Reading a nanobody interface with the archaeal protein ENM57_03375

Our starting design is a 118-residue nanobody, modelled with all three CDR loops against its target, the UPF0235 protein ENM57_03375 from a Desulfurococcaceae archaeon. Every structure here is predicted, and every binding outcome is computed from those structures rather than measured.

Target sequence: MTLWVCAVSDDLRNKIMSIIMRNASESGEGVVVTIRVEEDGEEGLFVESDELVYRTPATIGSGRENAALVSFLARTLRIPSSRIDVVYGARERVKRIMISGIDLEELVLKLLRVIRLI

Starting nanobody: EVQLQESGGGLVQAGGSLRLSCAASGSPVFIYNIGWYRQAPGKQREVVAVIKPLGRTEYVDSVKGRFTISRDNAKNTVYLQMNSLKPEDTAVYYCNVVRSRRREPGEWGKGTLVTVSS

A model of the two together, with the target as the first chain:
Amino acid sequence: MTLWVCAVSDDLRNKIMSIIMRNASESGEGVVVTIRVEEDGEEGLFVESDELVYRTPATIGSGRENAALVSFLARTLRIPSSRIDVVYGARERVKRIMISGIDLEELVLKLLRVIRLI
Amino acid sequence: EVQLQESGGGLVQAGGSLRLSCAASGSPVFIYNIGWYRQAPGKQREVVAVIKPLGRTEYVDSVKGRFTISRDNAKNTVYLQMNSLKPEDTAVYYCNVVRSRRREPGEWGKGTLVTVSS
Repeated sequence: MTLWVCAVSDDLRNKIMSIIMRNASESGEGVVVTIRVEEDGEEGLFVESDELVYRTPATIGSGRENAALVSFLARTLRIPSSRIDVVYGARERVKRIMISGIDLEELVLKLLRVIRLI
Repeated sequence: EVQLQESGGGLVQAGGSLRLSCAASGSPVFIYNIGWYRQAPGKQREVVAVIKPLGRTEYVDSVKGRFTISRDNAKNTVYLQMNSLKPEDTAVYYCNVVRSRRREPGEWGKGTLVTVSS
């Protein structure tokens, strides 16, 4: 189920925003966000246990999951893929992604529209 | 887009205290870098205090130890507690979002006048 901002309580929306904020940090060029990747048949971005979790049918460790993540973020956030880079954890499940040219609050609001709870 | 409204200014004698309020609407204030600025007659507007999303604060040297910026997330409001006020603190005080990538912060409000008499 996709979480729509206008349809949920202010408390839940703020908790999700807080989780995003704890997994993101400002850099001089943009924002670095931490995302854990899991294999699943259905692609999506979720919040689990205070983490951001990207689920993908791509096999973890193949490198294809990195391309899938970058493509997913570019498509759903409407940001050119050239501004999205996996900067740490390319071979790990927990990855750090640099998104250039965006303020932290802009990214938080964009991610809030993309995140699913279930 | 977040909207901010200043209040709490007034006339106070030197050595006195005032608390300014920056009430936010349209978005949760805690996802923004929020700054208090002031503009004295004939001078440029300057930032005096900043509060960051995770609660870290920064101050200009001339107000350190006298001013405290704080945030109440339940009231969606940022405060500036001003103690040990001096005549040179006389200014119109503004709150705004602090952004490093943009030419301007958000739109400026009317501000709130603080006058410190000797």

Residues are numbered sequentially along each chain, without an antibody scheme. In the binder's CDR1, P28 and F30 rest against a target helix at N14 and M17, with F30 also reaching S18. Binder I31 nestles among target M17, M21, E105, V108 and L109. Beside it, Y32 lies against target E105, and N33 hydrogen-bonds to target E26.

From CDR2, P53 meets target M21. From CDR3, R99 forms a salt bridge with target E105, and R101 reaches the target loop from G101 to D103. We compare each variant with the baseline, meaning the best design so far.

What is the expected effect of R101N, in CDR3, on binding?

Prediction: Essentially none, so the starting design remains the baseline. The arginine lies along target G101 and I102, hydrogen-bonds to the G101 backbone and pairs with the charge of D103. Asparagine instead hydrogen-bonds to target D103 and the backbone of I102. These polar contacts plausibly make up for the lost salt bridge and packing.

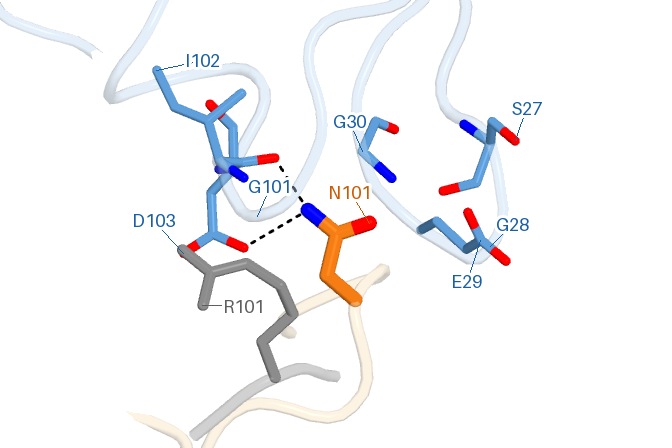
R101N near target G101, I102 and D103, with the old side chain gray, the new one orange and target residues blue. In every panel, a dashed line is a polar contact in that particular model; the discussion ignores those that don't recur across predictions.

Does F30Y+P53A, spanning CDR1 and CDR2, do anything to binding?

Prediction: Yes, it strengthens modelled binding and becomes the baseline. Where phenylalanine rests on target N14, M17 and S18, tyrosine hydrogen-bonds to the N14 backbone and leans on M21. Alanine only grazes target M21 and L104.

Nearby, binder K52 gains a salt bridge to target E26, and binder L54 settles against target S25 and L104, although binder R101 loses its packing. Removing proline may let CDR2 sit better, but we cannot credit either edit separately.

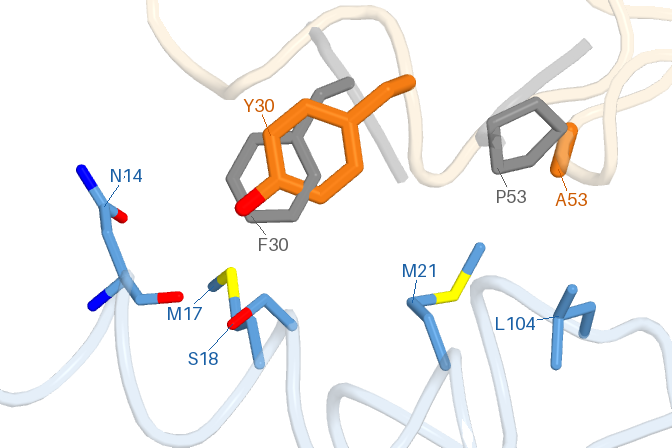
F30Y+P53A with target N14, M17, S18, M21 and L104.

Is R99K, in CDR3, a favourable change for binding the target?

Prediction: No, it is computed to be highly unfavourable, and we keep R99. Arginine forms a salt bridge with target E105, whereas the lysine variant cannot be placed reliably on the target. Positive charge alone seems insufficient here, but we have no trustworthy new contacts to say why.

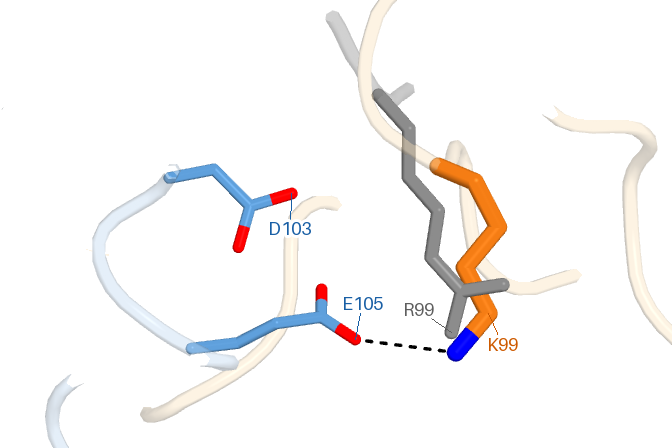
R99K beside target D103 and E105.

Would you expect R103K, further along CDR3, to destabilise the complex?

Prediction: Yes, the complex is likely destabilised, so the baseline stands. In that baseline, binder R103 forms salt bridges with target D103, E105 and E106 and lies against E106. Lysine holds no lasting contact, though binder S100 gains a hydrogen bond to target D103. Arginine's broad guanidinium group can engage several carboxylates at once, which probably suits this acidic patch better than lysine's compact amino group.

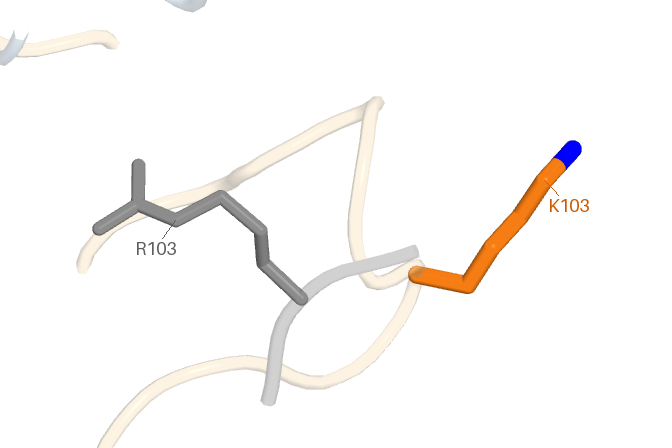
R103K, with the old binder laid onto the new pose and no target residue near enough to draw.

Does the Y30L variant, in CDR1, bind more tightly than the baseline?

Prediction: Yes, it is expected to bind more tightly, and we carry L30 forward with A53. Tyrosine's hydrogen bond to target N14 and its packing against M21 give way to light contact with M17, S18 and M21. Meanwhile, binder P28 gains contact with target N14, binder L54 reaches target M21, and binder S100 hydrogen-bonds to target D103. Binder R99 loses its salt bridge to target E105. Since leucine itself touches so little, its smaller size may help by letting other residues settle.

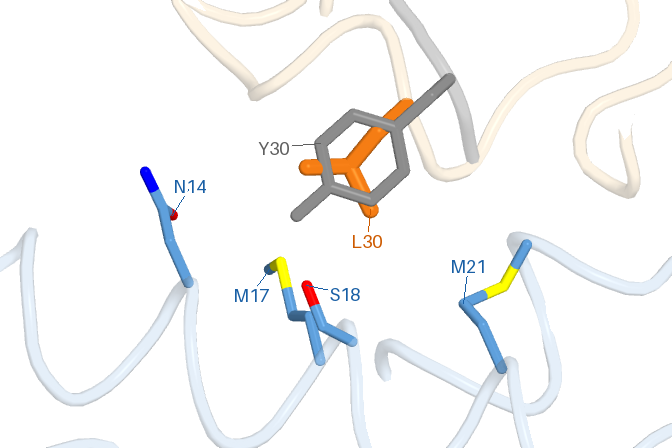
Y30L beside target N14, M17, S18 and M21.

What effect should we expect from A53L+L54K, both in CDR2?

Prediction: Binding is expected to diminish greatly, and neither edit is kept. In the baseline, A53 skims target M21 and L104, while L54 sits against target M21, S25 and L104. The variant has no dependable modelled arrangement. Added bulk at 53 might crowd the interface, and a charge at 54 might suit this largely nonpolar patch poorly, but the pair does not separate those possibilities.

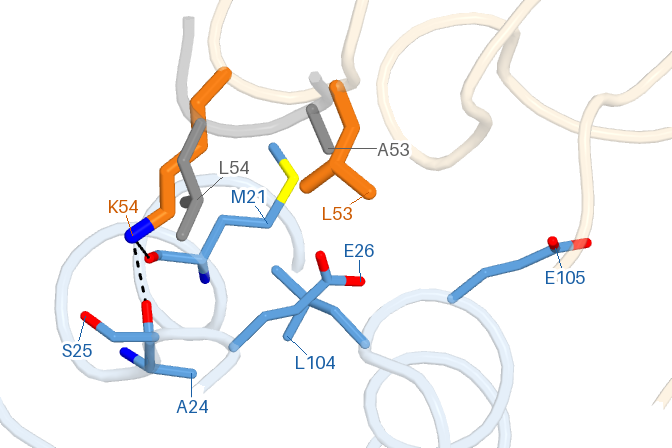
A53L+L54K near target M21, S25, E26 and L104.

Does R103P, in CDR3, change binding at all?

Prediction: Yes, it sharply weakens computed binding, so R103 stays. Proline keeps none of arginine's contacts with target D103, E105 and E106. Binder R99 picks up salt bridges to D103 and E105, and binder L30 meets target N14. However, binder P28, K52 and L54 lose their respective contacts with target N14, E26 and S25. Losing arginine's hold on the acidic patch is a likely cause, perhaps compounded by proline's constraint on the backbone.

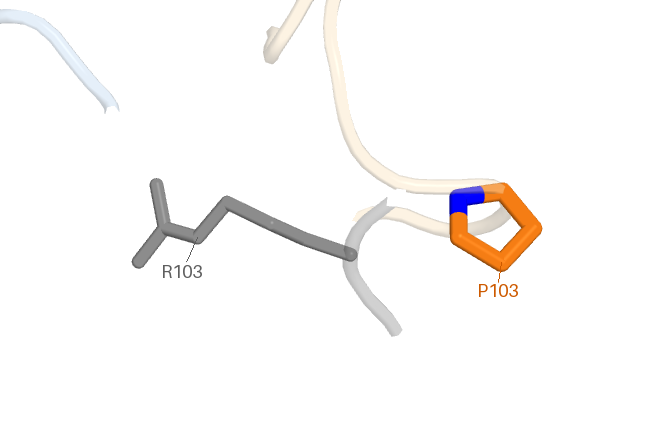
R103P, with the old binder superimposed on the new pose and no target residue within drawing range.

Is R103A, at the same position, favourable for binding?

Prediction: No, it is predicted to be very unfavourable, and the baseline is unchanged. Alanine has neither the reach nor the charge to reproduce the salt bridges to target D103, E105 and E106, and the variant's placement is uncertain. This suggests that proline's unusual backbone is not the whole explanation for the previous result.

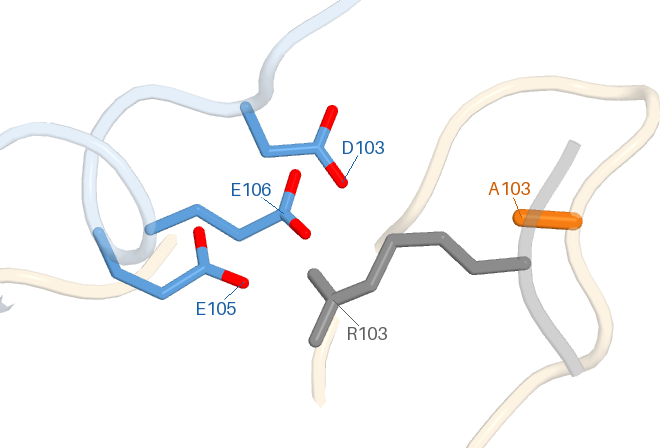
R103A laid onto the earlier design's pose, with target D103, E105 and E106.

Would you expect T57I, in CDR2, to make the complex less stable?

Prediction: No, the complex is likely stabilised, and I57 joins L30 and A53 in the baseline. Neither threonine nor isoleucine maintains contact with the target. The gain appears elsewhere, as binder L30 comes to rest against target N14. An indirect effect on the loops is possible, but the contacts do not really explain this result.

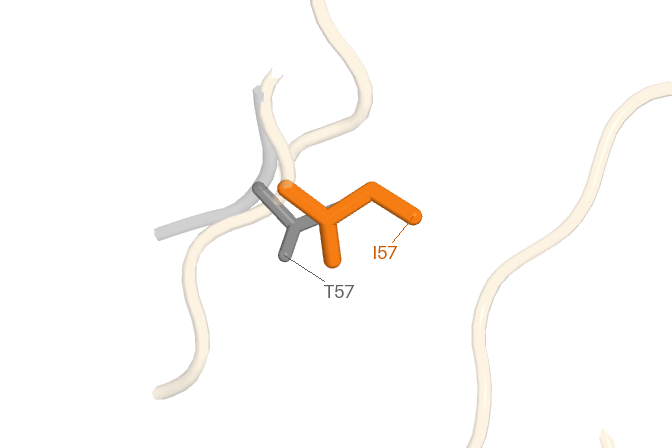
T57I, with no target residue close enough to show.

Does the L30W+R103N variant, edited in CDR1 and CDR3, hold the target more tightly than the baseline?

Prediction: No, its predicted hold is far looser, and both edits are dropped. Tryptophan covers target N14, M17 and S18, where leucine meets only N14. Asparagine hydrogen-bonds to target D103 but gives up the salt bridges to D103, E105 and E106. The other variants at binder position 103 make R103N the likelier culprit, although the effect of L30W alone is unknown.

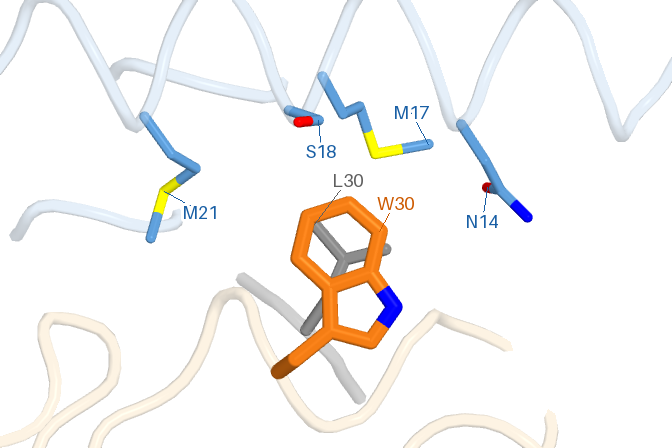
The L30W edit with target N14, M17, S18 and M21.

How is R102A, in CDR3, expected to affect binding?

Prediction: It should diminish binding severely, so we retain R102. This arginine lies against target G101, hydrogen-bonds to its backbone and forms a salt bridge with target E106. Alanine makes no persistent contact, and binder S100 also loses a hydrogen bond to target D103. Binder R99 regains its salt bridge to target E105, apparently too little to compensate.

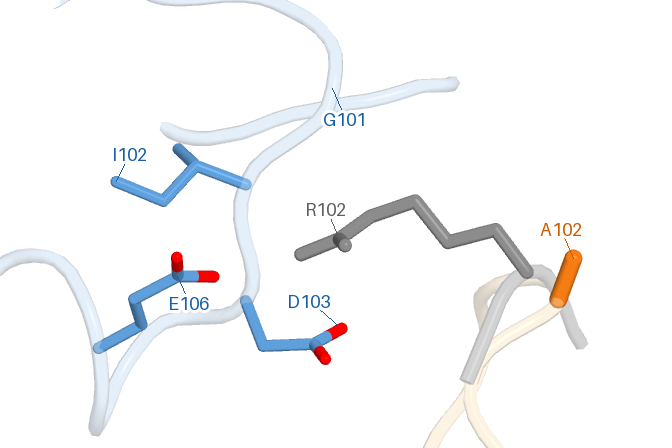
R102A with target G101, I102, D103 and E106.

Does R99K, now made in the current baseline, do anything to binding?

Prediction: Yes, it greatly weakens modelled binding, and again R99 stays. Here arginine only brushes target D103 and E105, while lysine actually forms a salt bridge with E105. Binder R101 also gains packing against target G101 and I102. Yet binder S100 loses its hydrogen bonds to target D103, and binder R102 loses its bond to the target G101 backbone. R99 may therefore matter more for arranging CDR3 than for any salt bridge of its own.

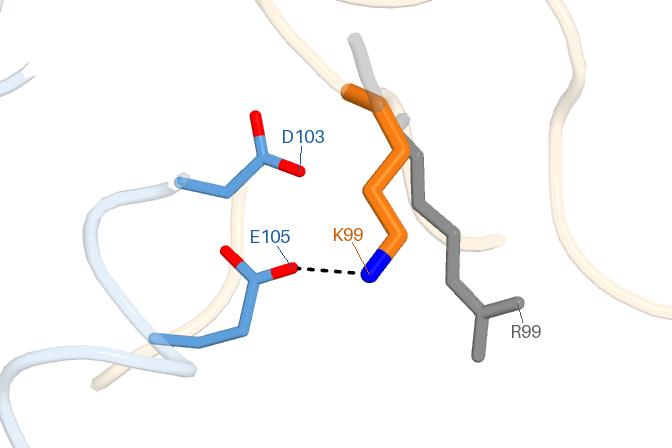
R99K in the current baseline, with target D103 and E105.

Could we call R102G, in CDR3, a favourable edit?

Prediction: No, it is computed to be strongly unfavourable and is set aside. Glycine has no side chain to replace arginine's contacts with target G101 and E106. Its neighbour, binder R103, also loses its salt bridge to target E105 and its packing against E106, while binder R99 pairs with E105. Added flexibility may contribute, but the alanine result points to the missing arginine.

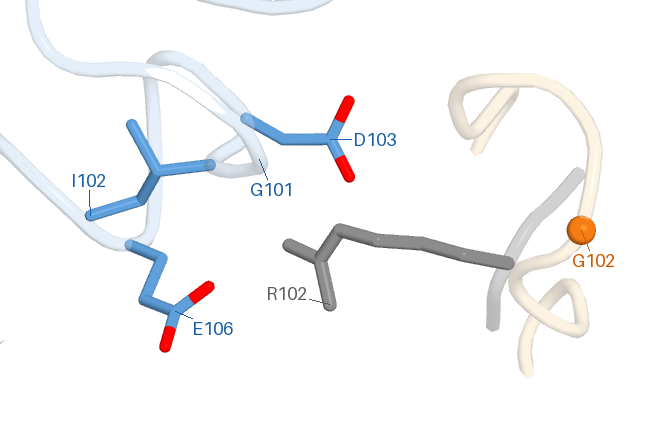
R102G near target G101, I102, D103 and E106.

Would R102S, at that same site, destabilise the complex?

Prediction: Yes, the complex is likely much less stable, and the baseline holds. Serine can form hydrogen bonds, but it sustains no contact with target G101 or E106. Binder R103 loses the same contacts as with glycine. Binder R99 gains contacts with target D103 and E105, and binder R101 with target G101, without rescuing the design. Position 102 appears to need length, charge or both.

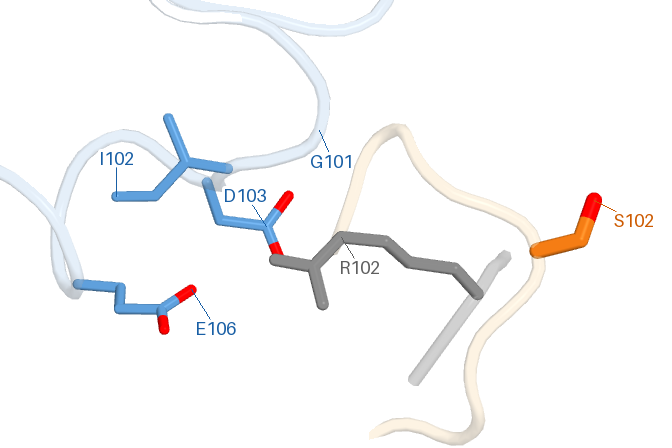
R102S alongside target G101, I102, D103 and E106.

Does the R103Y variant, in CDR3, bind more tightly than the baseline does?

Prediction: No, it is expected to bind far less tightly, and we keep arginine. Tyrosine finds no stable contact in place of the salt bridges to target D103, E105 and E106. The binder shifts, losing the hydrogen bonds from its S100 to target D103 and from its R102 to the target G101 backbone. Size alone seems a poor substitute for arginine's chemistry.

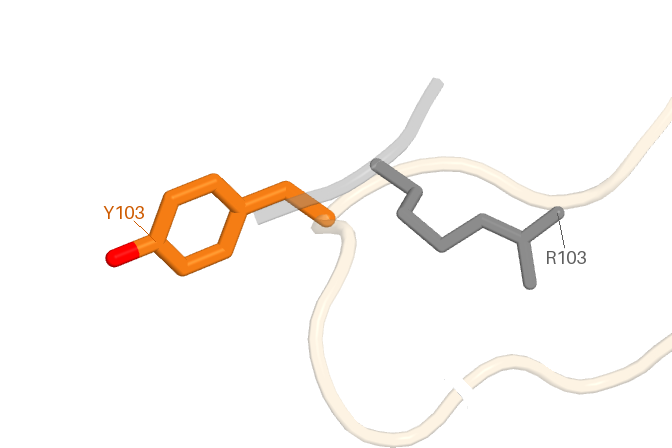
R103Y, with the old binder overlaid on the new pose and no target residue near enough to include.

What is the expected effect of P28Y+Y32W, both in CDR1?

Prediction: Binding is expected to fall steeply, and neither edit is carried forward. In the baseline, P28 fits against target N14 and M17, and Y32 against target E105. With both enlarged, no convincing placement emerges. Crowding or a change in loop shape could be responsible, but we cannot assign the loss to either edit.

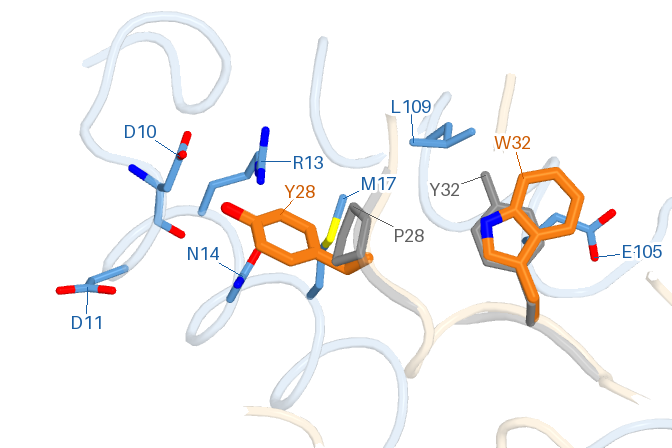
P28Y+Y32W laid onto the earlier design's pose, near target R13, N14, M17, E105 and L109.

The best design overall is F30L+P53A+T57I relative to the start. It is predicted to bind far better than the starting nanobody, and its interface is modelled with confidence.

Final nanobody: EVQLQESGGGLVQAGGSLRLSCAASGSPVLIYNIGWYRQAPGKQREVVAVIKALGRIEYVDSVKGRFTISRDNAKNTVYLQMNSLKPEDTAVYYCNVVRSRRREPGEWGKGTLVTVSS

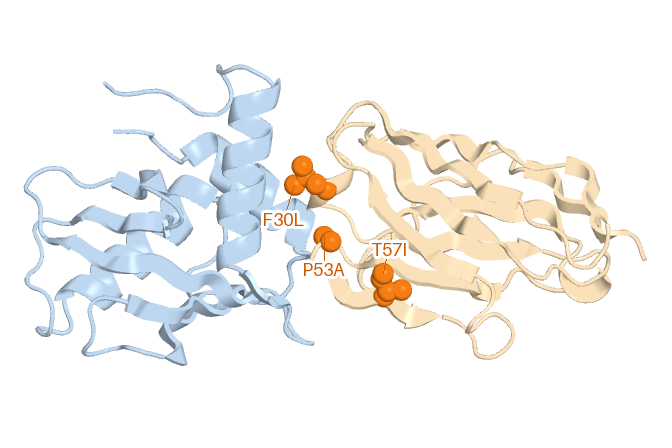
The whole final complex, with the target pale blue, the binder pale orange and the side chains that differ from the start as orange spheres.

So what does this target want from a binder? At its acidic patch of D103, E105 and E106, the predictions favour arginine at binder positions 102 and 103, supported by hydrogen bonds from S100. Every replacement tried at those arginines fares worse, even lysine at 103. They also favour arginine over lysine at binder position 99, despite its light contact, whereas position 101 tolerates asparagine in the starting design.

Around target M17, M21 and L104, the predictions favour modest nonpolar side chains: leucine over tyrosine at binder position 30, in a design with alanine at 53. Binder P28, I31, Y32 and L54 supply much of the packing, N33 and K52 give target E26 polar partners, and isoleucine is preferred to threonine at 57 without steady contact of its own. The predictions argue against enlarging binder positions 28 and 32 together, combining bulk at 53 with charge at 54, and accepting a new salt bridge at the cost of CDR3's existing hydrogen bonds.